Q: What is the target, and where does the binder sit?

A: It is a DUF3630 family protein from Chitinophagaceae. The site is a face of beta strands and their adjoining loops, which an 88-residue helical minibinder meets mainly through its fourth helix. All structures and changes in binding here are computed, not measured.

Q: The target sequence is: MNPTLRNHVGYNEAVLDDDASYEKFHRWADVIADKLKISFTKKLDDFEALYWDFIYKGTALTLSFNIFNGISVFPSLEEKSEHFENAAIAELVDALKDADPGEA

The starting binder, our first incumbent, is: SIPLIVFKAAIEELKERIKSLPEEQQKLMNIVVEILKEKGPEFADIYDEVVEEVREKLEDVDSELRRVPLLRLRSFHIKFNFFVKKLQ

In silico complex, binder last:
């Protein structure tokens, strides 16, 4: 399954899995770290969500799990995105198109 | 209305969960709760404006510290929309 883009007001979001689990999140985190050659810089455990920050192509991004909407990546600031922030999300989608985190 | 019922329940739940946070985060989250209560369930229709109001209220807070309440606001919005849709 290939990641897809979800357009919001002001930024793009890369949807990785809209029916996900904590285990699938960790598998996606491993795939992202390996494929994109990044390390997660901050990890926030929020009540029913996980938010793990990383830098990709000079852009701050967040890997997100929320039990109510799944697994995705979005620009960490959630401001009106700059061209480079949307480009980083698009490059991430392309880099992950062959990824298969497997079964949770 | 369904949005009002969901909103009131979500606010009470959030207020309870705030009590388990470090004191500094409780202060920031109380600001978020007050903004949400001022807007009511209609906050979801103007979510981007709510986010900017929170950023303005927290502009003097270190950017890494204010990011946490902004992420929690995102979680609140997602949960609210999920239950409004589910219960309608």

How is binding affected by E64L?

A: Very negatively, the prediction says. Binder Glu64, on helix 4, forms a salt bridge with target Lys42. Leucine hardly reaches that lysine and the pose shifts, so a firm contact here may help position the helix.

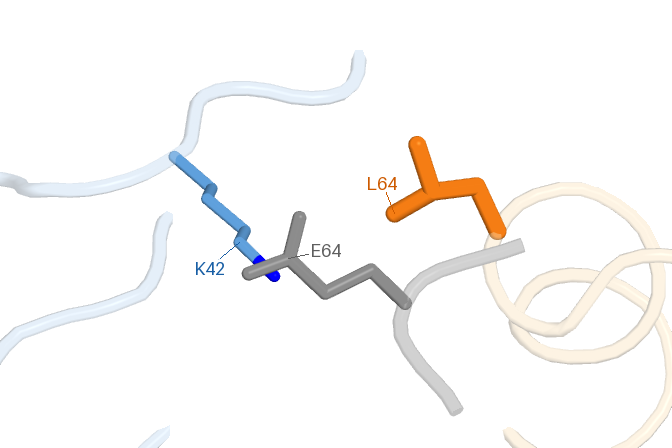
E64L beside target Lys42, with the old side chain gray, the new one orange and target residues blue. Throughout, dashed lines are the polar contacts of just the one model drawn; the text follows the consensus of the predictions, so the two can differ.

Q: Is R67Y with L71I expected to enhance or reduce affinity?

A: To reduce it greatly. On helix 4, Tyr67 hydrogen-bonds to target Asp53 but gives up arginine's salt bridge there and its bonds to Thr62 and the Ser76 backbone. Ile71 trades target Leu44 for Leu77. Either edit could be responsible.

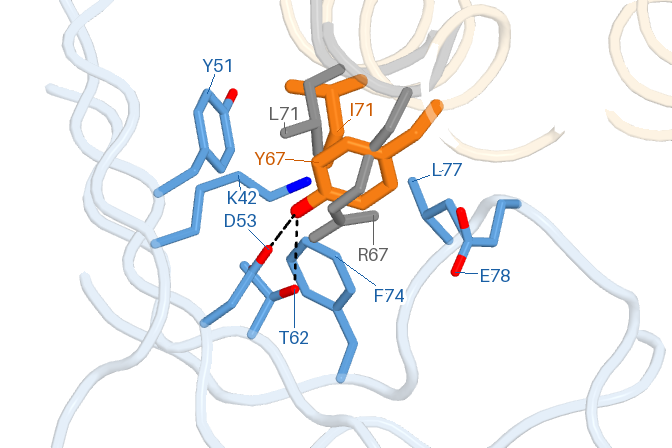
R67Y and L71I among target Tyr51, Asp53, Thr62, Phe74 and Leu77.

Q: Is the D48I mutant an improvement over the incumbent?

A: No, it is predicted to be a big step backward. Asp48, on helix 3, rests against target Val9, whereas isoleucine finds no lasting partner. The binder shifts, and its Arg17 and Arg67 lose polar contacts. The small local change doesn't explain so large an effect.

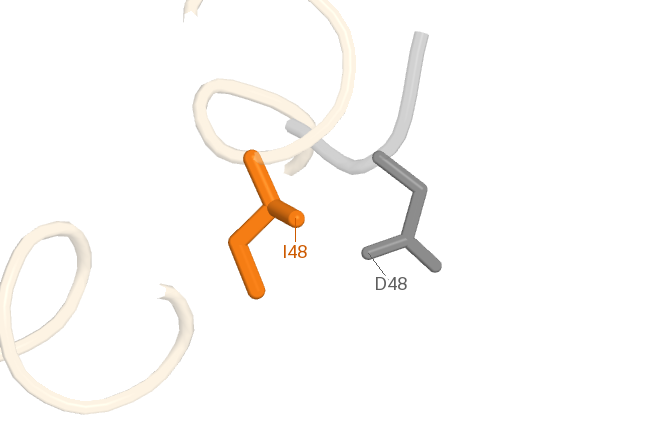
D48I, with the old binder laid onto the new pose and no target residue near enough to draw.

Q: What would you anticipate from E64Y with P69I?

A: A predicted improvement, making this the incumbent. Tyr64 lies against target Lys42 in place of the salt bridge, plausibly because a broad ring suits lysine's long carbon chain. Position 69, also on helix 4, has no steady target contact before or after. Neither edit can be credited alone.

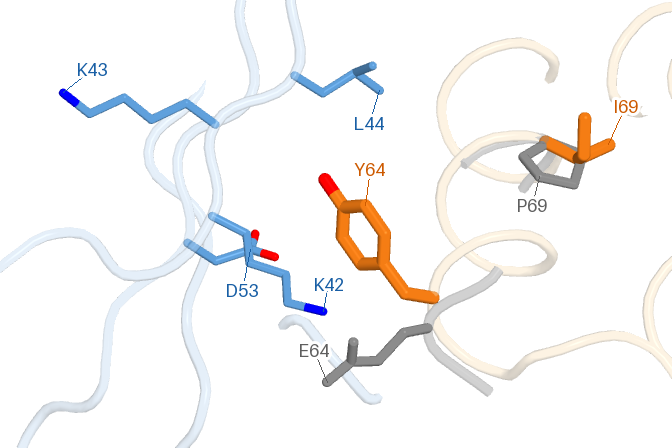
E64Y and P69I with target Lys42, Lys43, Leu44 and Asp53.

Q: Is R74S deleterious to binding?

A: Yes, as modelled. From helix 4, Arg74 forms salt bridges with target Glu13 and Glu78, hydrogen-bonds to Tyr11 and leans on Phe74. Serine keeps none of this, probably being too short and lacking the charge this acidic patch favors.

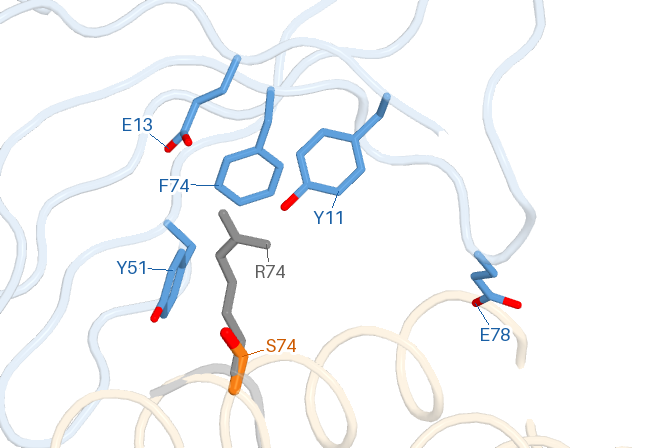
R74S with target Tyr11, Glu13, Phe74 and Glu78.

Q: Would L21M with S75A help or hurt the interaction?

A: Help, by prediction, and both edits are carried forward. Met21, in a binder loop, only grazes target Phe47, where leucine sat snugly. Ala75, on helix 4, loses serine's hydrogen bonds to target Asp46 and Tyr51. These contacts don't explain the gain, though alanine's preference for helices might contribute.

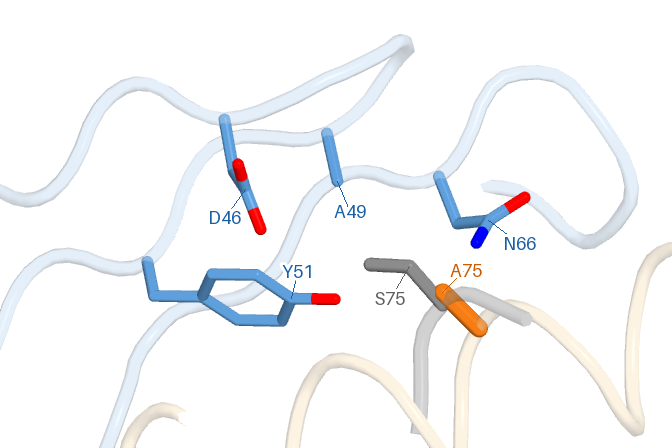
S75A with target Asp46, Ala49, Tyr51 and Asn66.

Q: How is binding affected by L71P with R72Q?

A: Very negatively in the prediction, which cannot place the binder reliably. In the incumbent, Leu71 sits against target Tyr51 and Phe74, and Arg72 pairs with target Asp46. Proline likely disrupts helix 4, while glutamine removes a complementary charge.

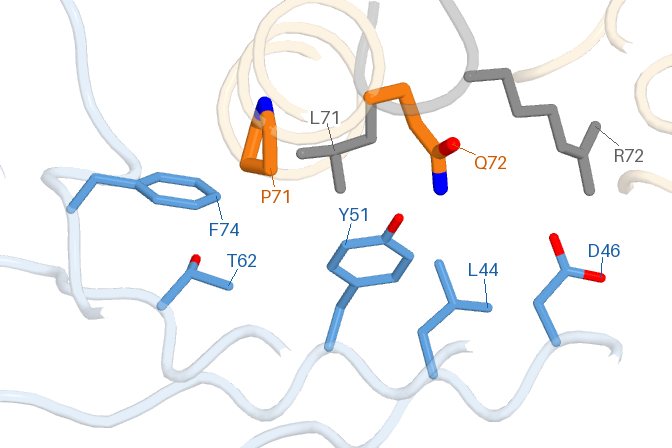
L71P and R72Q with target Leu44, Asp46, Tyr51 and Phe74.

Q: Should R17A with F82E enhance or reduce affinity?

A: It is expected to reduce it sharply. On helix 1, Ala17 loses arginine's contacts with target Phe47 and Glu48. On helix 4, Glu82 abandons phenylalanine's packing against target Phe68 for a salt bridge with Arg6, and the pose moves. The new charge pair apparently cannot cover the losses.

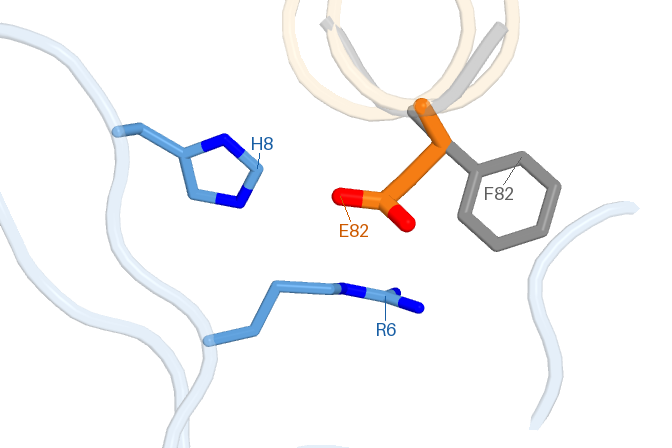
F82E near target Arg6 and His8, with the old binder laid onto the new pose.

Q: Does the mutant with L71K and F82L improve on the incumbent?

A: No, its computed binding is far weaker. Lys71 reaches target Glu78 but leaves Phe74, while Leu82 scarcely meets target Phe68, and the binder shifts. Thinner packing against these two aromatic rings is a plausible cause.

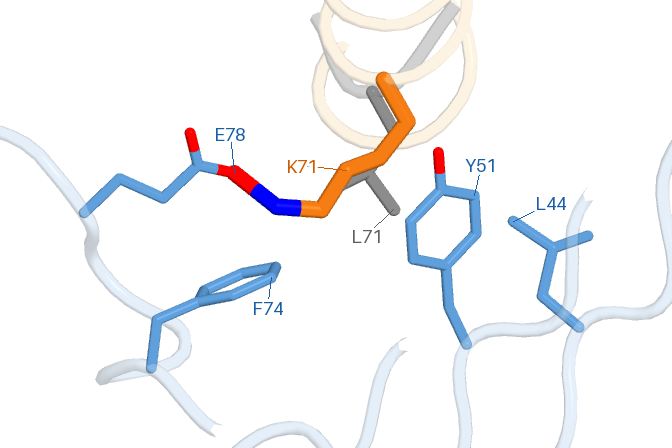
L71K with target Leu44, Tyr51, Phe74 and Glu78.

Q: What outcome would you anticipate for Y64E with A75S?

A: A decline in predicted binding. Both edits restore starting residues. Ser75 regains its hydrogen bonds to target Asp46 and Tyr51, but Glu64 only brushes target Lys42. This suggests that binder Tyr64, Ala75 or both are useful.

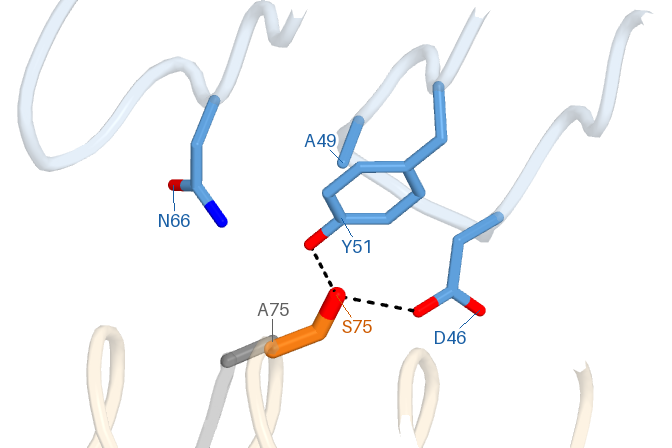
A75S with target Asp46, Ala49, Tyr51 and Asn66.

Q: Is R67H deleterious?

A: No, it is predicted to be advantageous, and this mutant becomes the incumbent. Histidine replaces the salt bridge to target Asp53 with a hydrogen bond, keeps the bond to Thr62, and bonds to the backbone of Leu77 instead of Ser76. Binder Arg55 and Ser63 also gain packing along target Glu78 to Lys80, so the compact ring may let that loop settle closer.

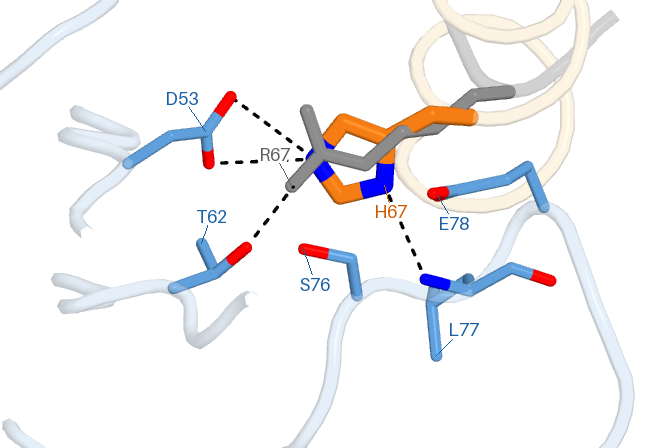
R67H with target Asp53, Thr62, Ser76, Leu77 and Glu78.

Q: Would E52D help or hurt?

A: Neither, really, in the model, so the incumbent stays. Glu52, on helix 3, lies against target Lys80, and the shorter aspartate forms a salt bridge with it. Either acid seems to suit that lysine.

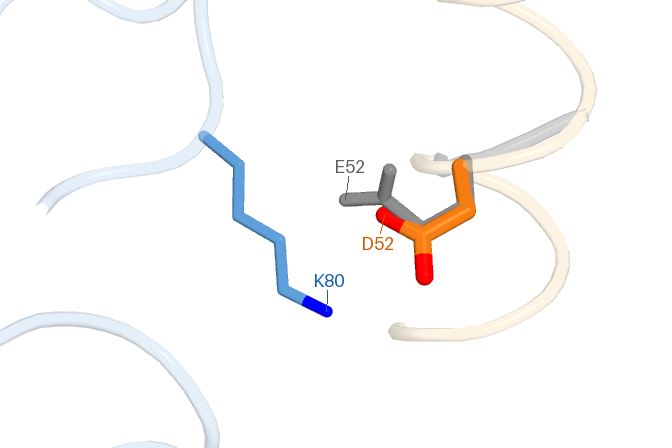
E52D beside target Lys80.

Q: How does K79Y affect binding?

A: The predicted effect is strongly negative. Lys79, on helix 4, both touches target Phe68 and forms a salt bridge with Glu48. Tyrosine keeps only the packing, which suggests that the positive charge matters.

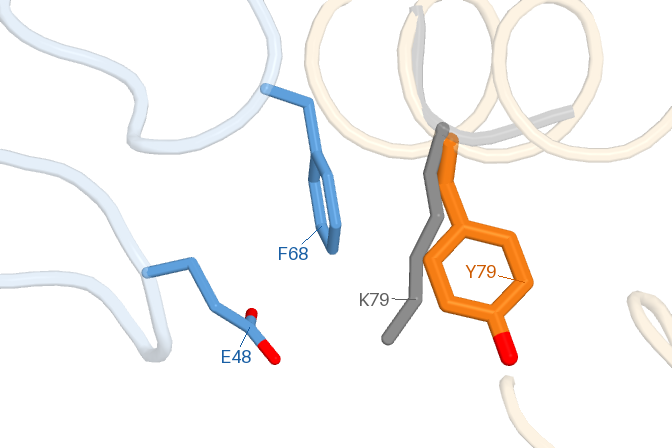
K79Y with target Glu48 and Phe68.

Q: Is L71Y expected to raise or lower affinity?

A: To lower it a great deal. Tyrosine retains leucine's contacts with target Tyr51, Phe74 and Leu77 and adds hydrogen bonds to Asp53 and Thr62. However, binder Arg55, Ser63 and Arg66 lose contacts with the target's Glu78 loop, so the larger ring may disturb the surrounding fit.

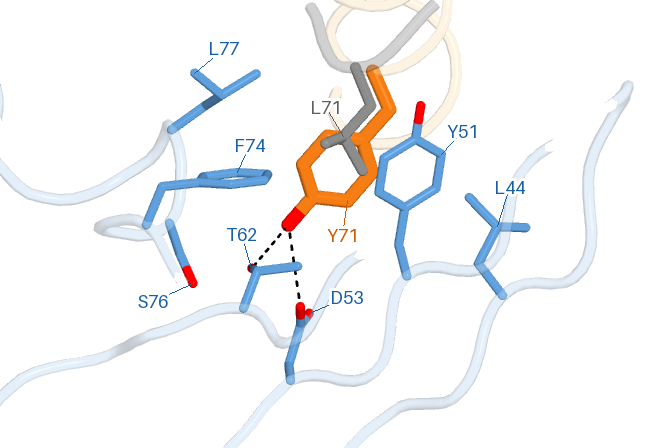
L71Y among target Tyr51, Asp53, Thr62, Phe74 and Leu77.

Q: Is D48Y with R55K an improvement?

A: No, it is modelled as a step backward. On helix 3, Tyr48 adds contacts with target His8 and Tyr11, while Lys55 gains a salt bridge to target Glu79 but lets go of Lys80. Other contacts with that loop vanish too, perhaps outweighing the additions.

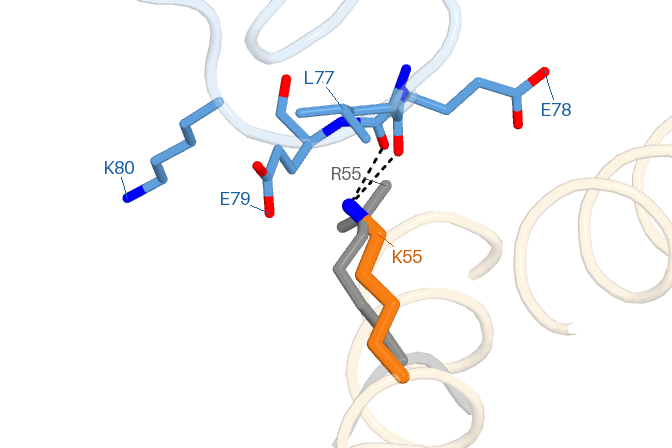
R55K with target Leu77, Glu78, Glu79 and Lys80.

Q: What would you anticipate from R17Y?

A: Essentially no change in predicted binding, and the edit is not kept. Tyrosine loses arginine's salt bridge to target Glu48, but stays against Phe47 and hydrogen-bonds to its backbone and to Asp46. The exchange appears to be even.

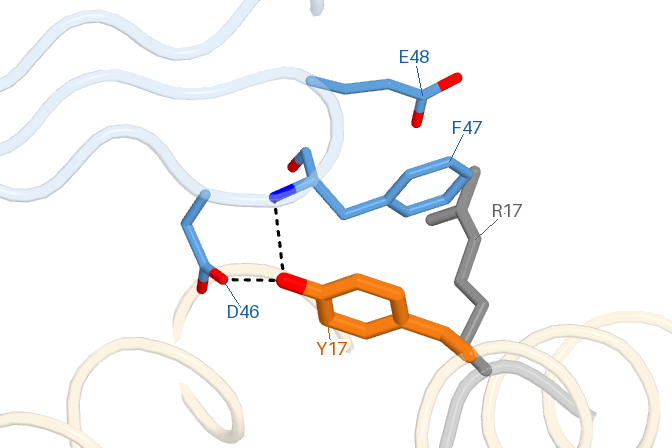
R17Y with target Asp46, Phe47 and Glu48.

Q: Is E52W with L71M deleterious?

A: Yes, severely, according to the prediction. Trp52 makes only glancing contact with target Lys80, where glutamate packed. Met71 keeps target Tyr51 and Phe74 but loses Leu77. A looser hold on that loop may be the cause, through either edit.

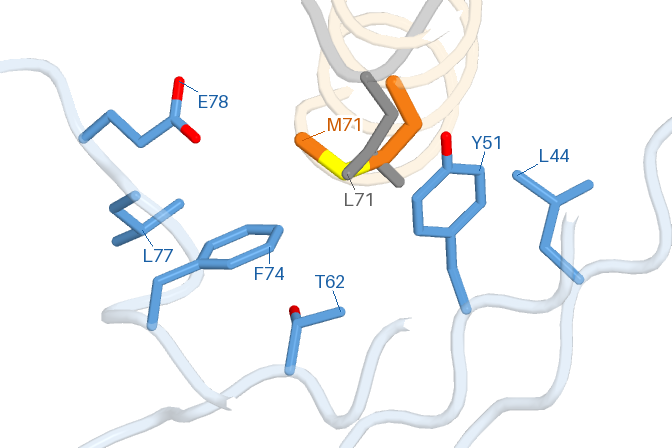
L71M with target Tyr51, Phe74, Leu77 and Glu78.

Q: Would D48W with I78L help or hurt?

A: Hurt badly, as computed. Trp48 stays on target Val9, bonds to its backbone and adds Tyr11. On helix 4, Ile78 fits against target Asn66, Phe68 and Asn69, but leucine reaches only Asn69. Isoleucine's branching may fit better, though contacts with the target's Glu78 loop also go, and the edits cannot be separated.

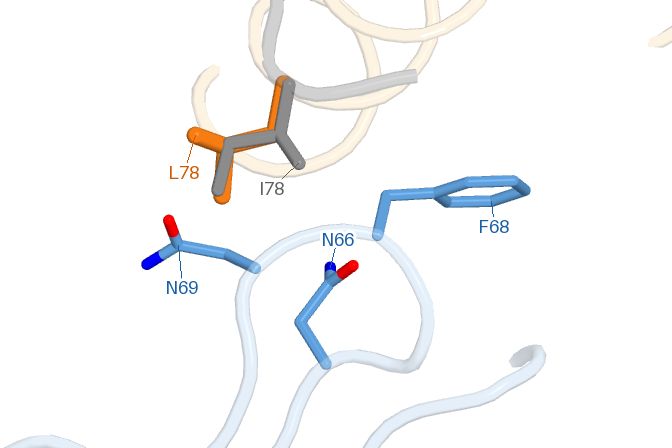
I78L with target Asn66, Phe68 and Asn69.

Q: Which design is best overall?

A: The incumbent carrying L21M, E64Y, R67H, P69I and S75A. It has a confidently modelled interface and is predicted to bind far better than the start.

Its sequence is: SIPLIVFKAAIEELKERIKSMPEEQQKLMNIVVEILKEKGPEFADIYDEVVEEVREKLEDVDSYLRHVILLRLRAFHIKFNFFVKKLQ

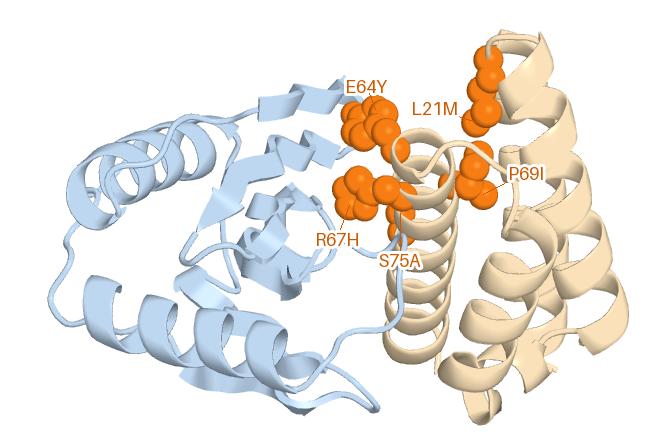
The whole final complex, with the target pale blue, the binder pale orange and side chains that differ from the start as orange spheres.

Q: What does this target want from a binder?

A: The predictions favor a helix with a closely fitted hydrophobic face: binder Leu71 against target Tyr51, Phe74 and Leu77, and binder Ile78, Phe82 and Phe83 around target Phe68. Alongside, they favor positive charges facing target acids, with binder Arg74 at Glu13, Lys79 at Glu48 and, less certainly, Arg72 at Asp46. At binder position 67 they prefer a compact, hydrogen-bonding histidine. Binder Tyr64 and Ala75 are favored too, though neither is assessed alone, while positions 17 and 52 tolerate tyrosine and aspartate respectively.

The predictions discourage removing the charge at binder positions 74 or 79, or placing leucine at 64. Every mutant that replaces binder Leu71 or Asp48 also fares worse, although most carry a second edit. Above all, they disfavor bulky residues that gain local contacts while loosening the hold on the target loop from Ser76 to Lys80.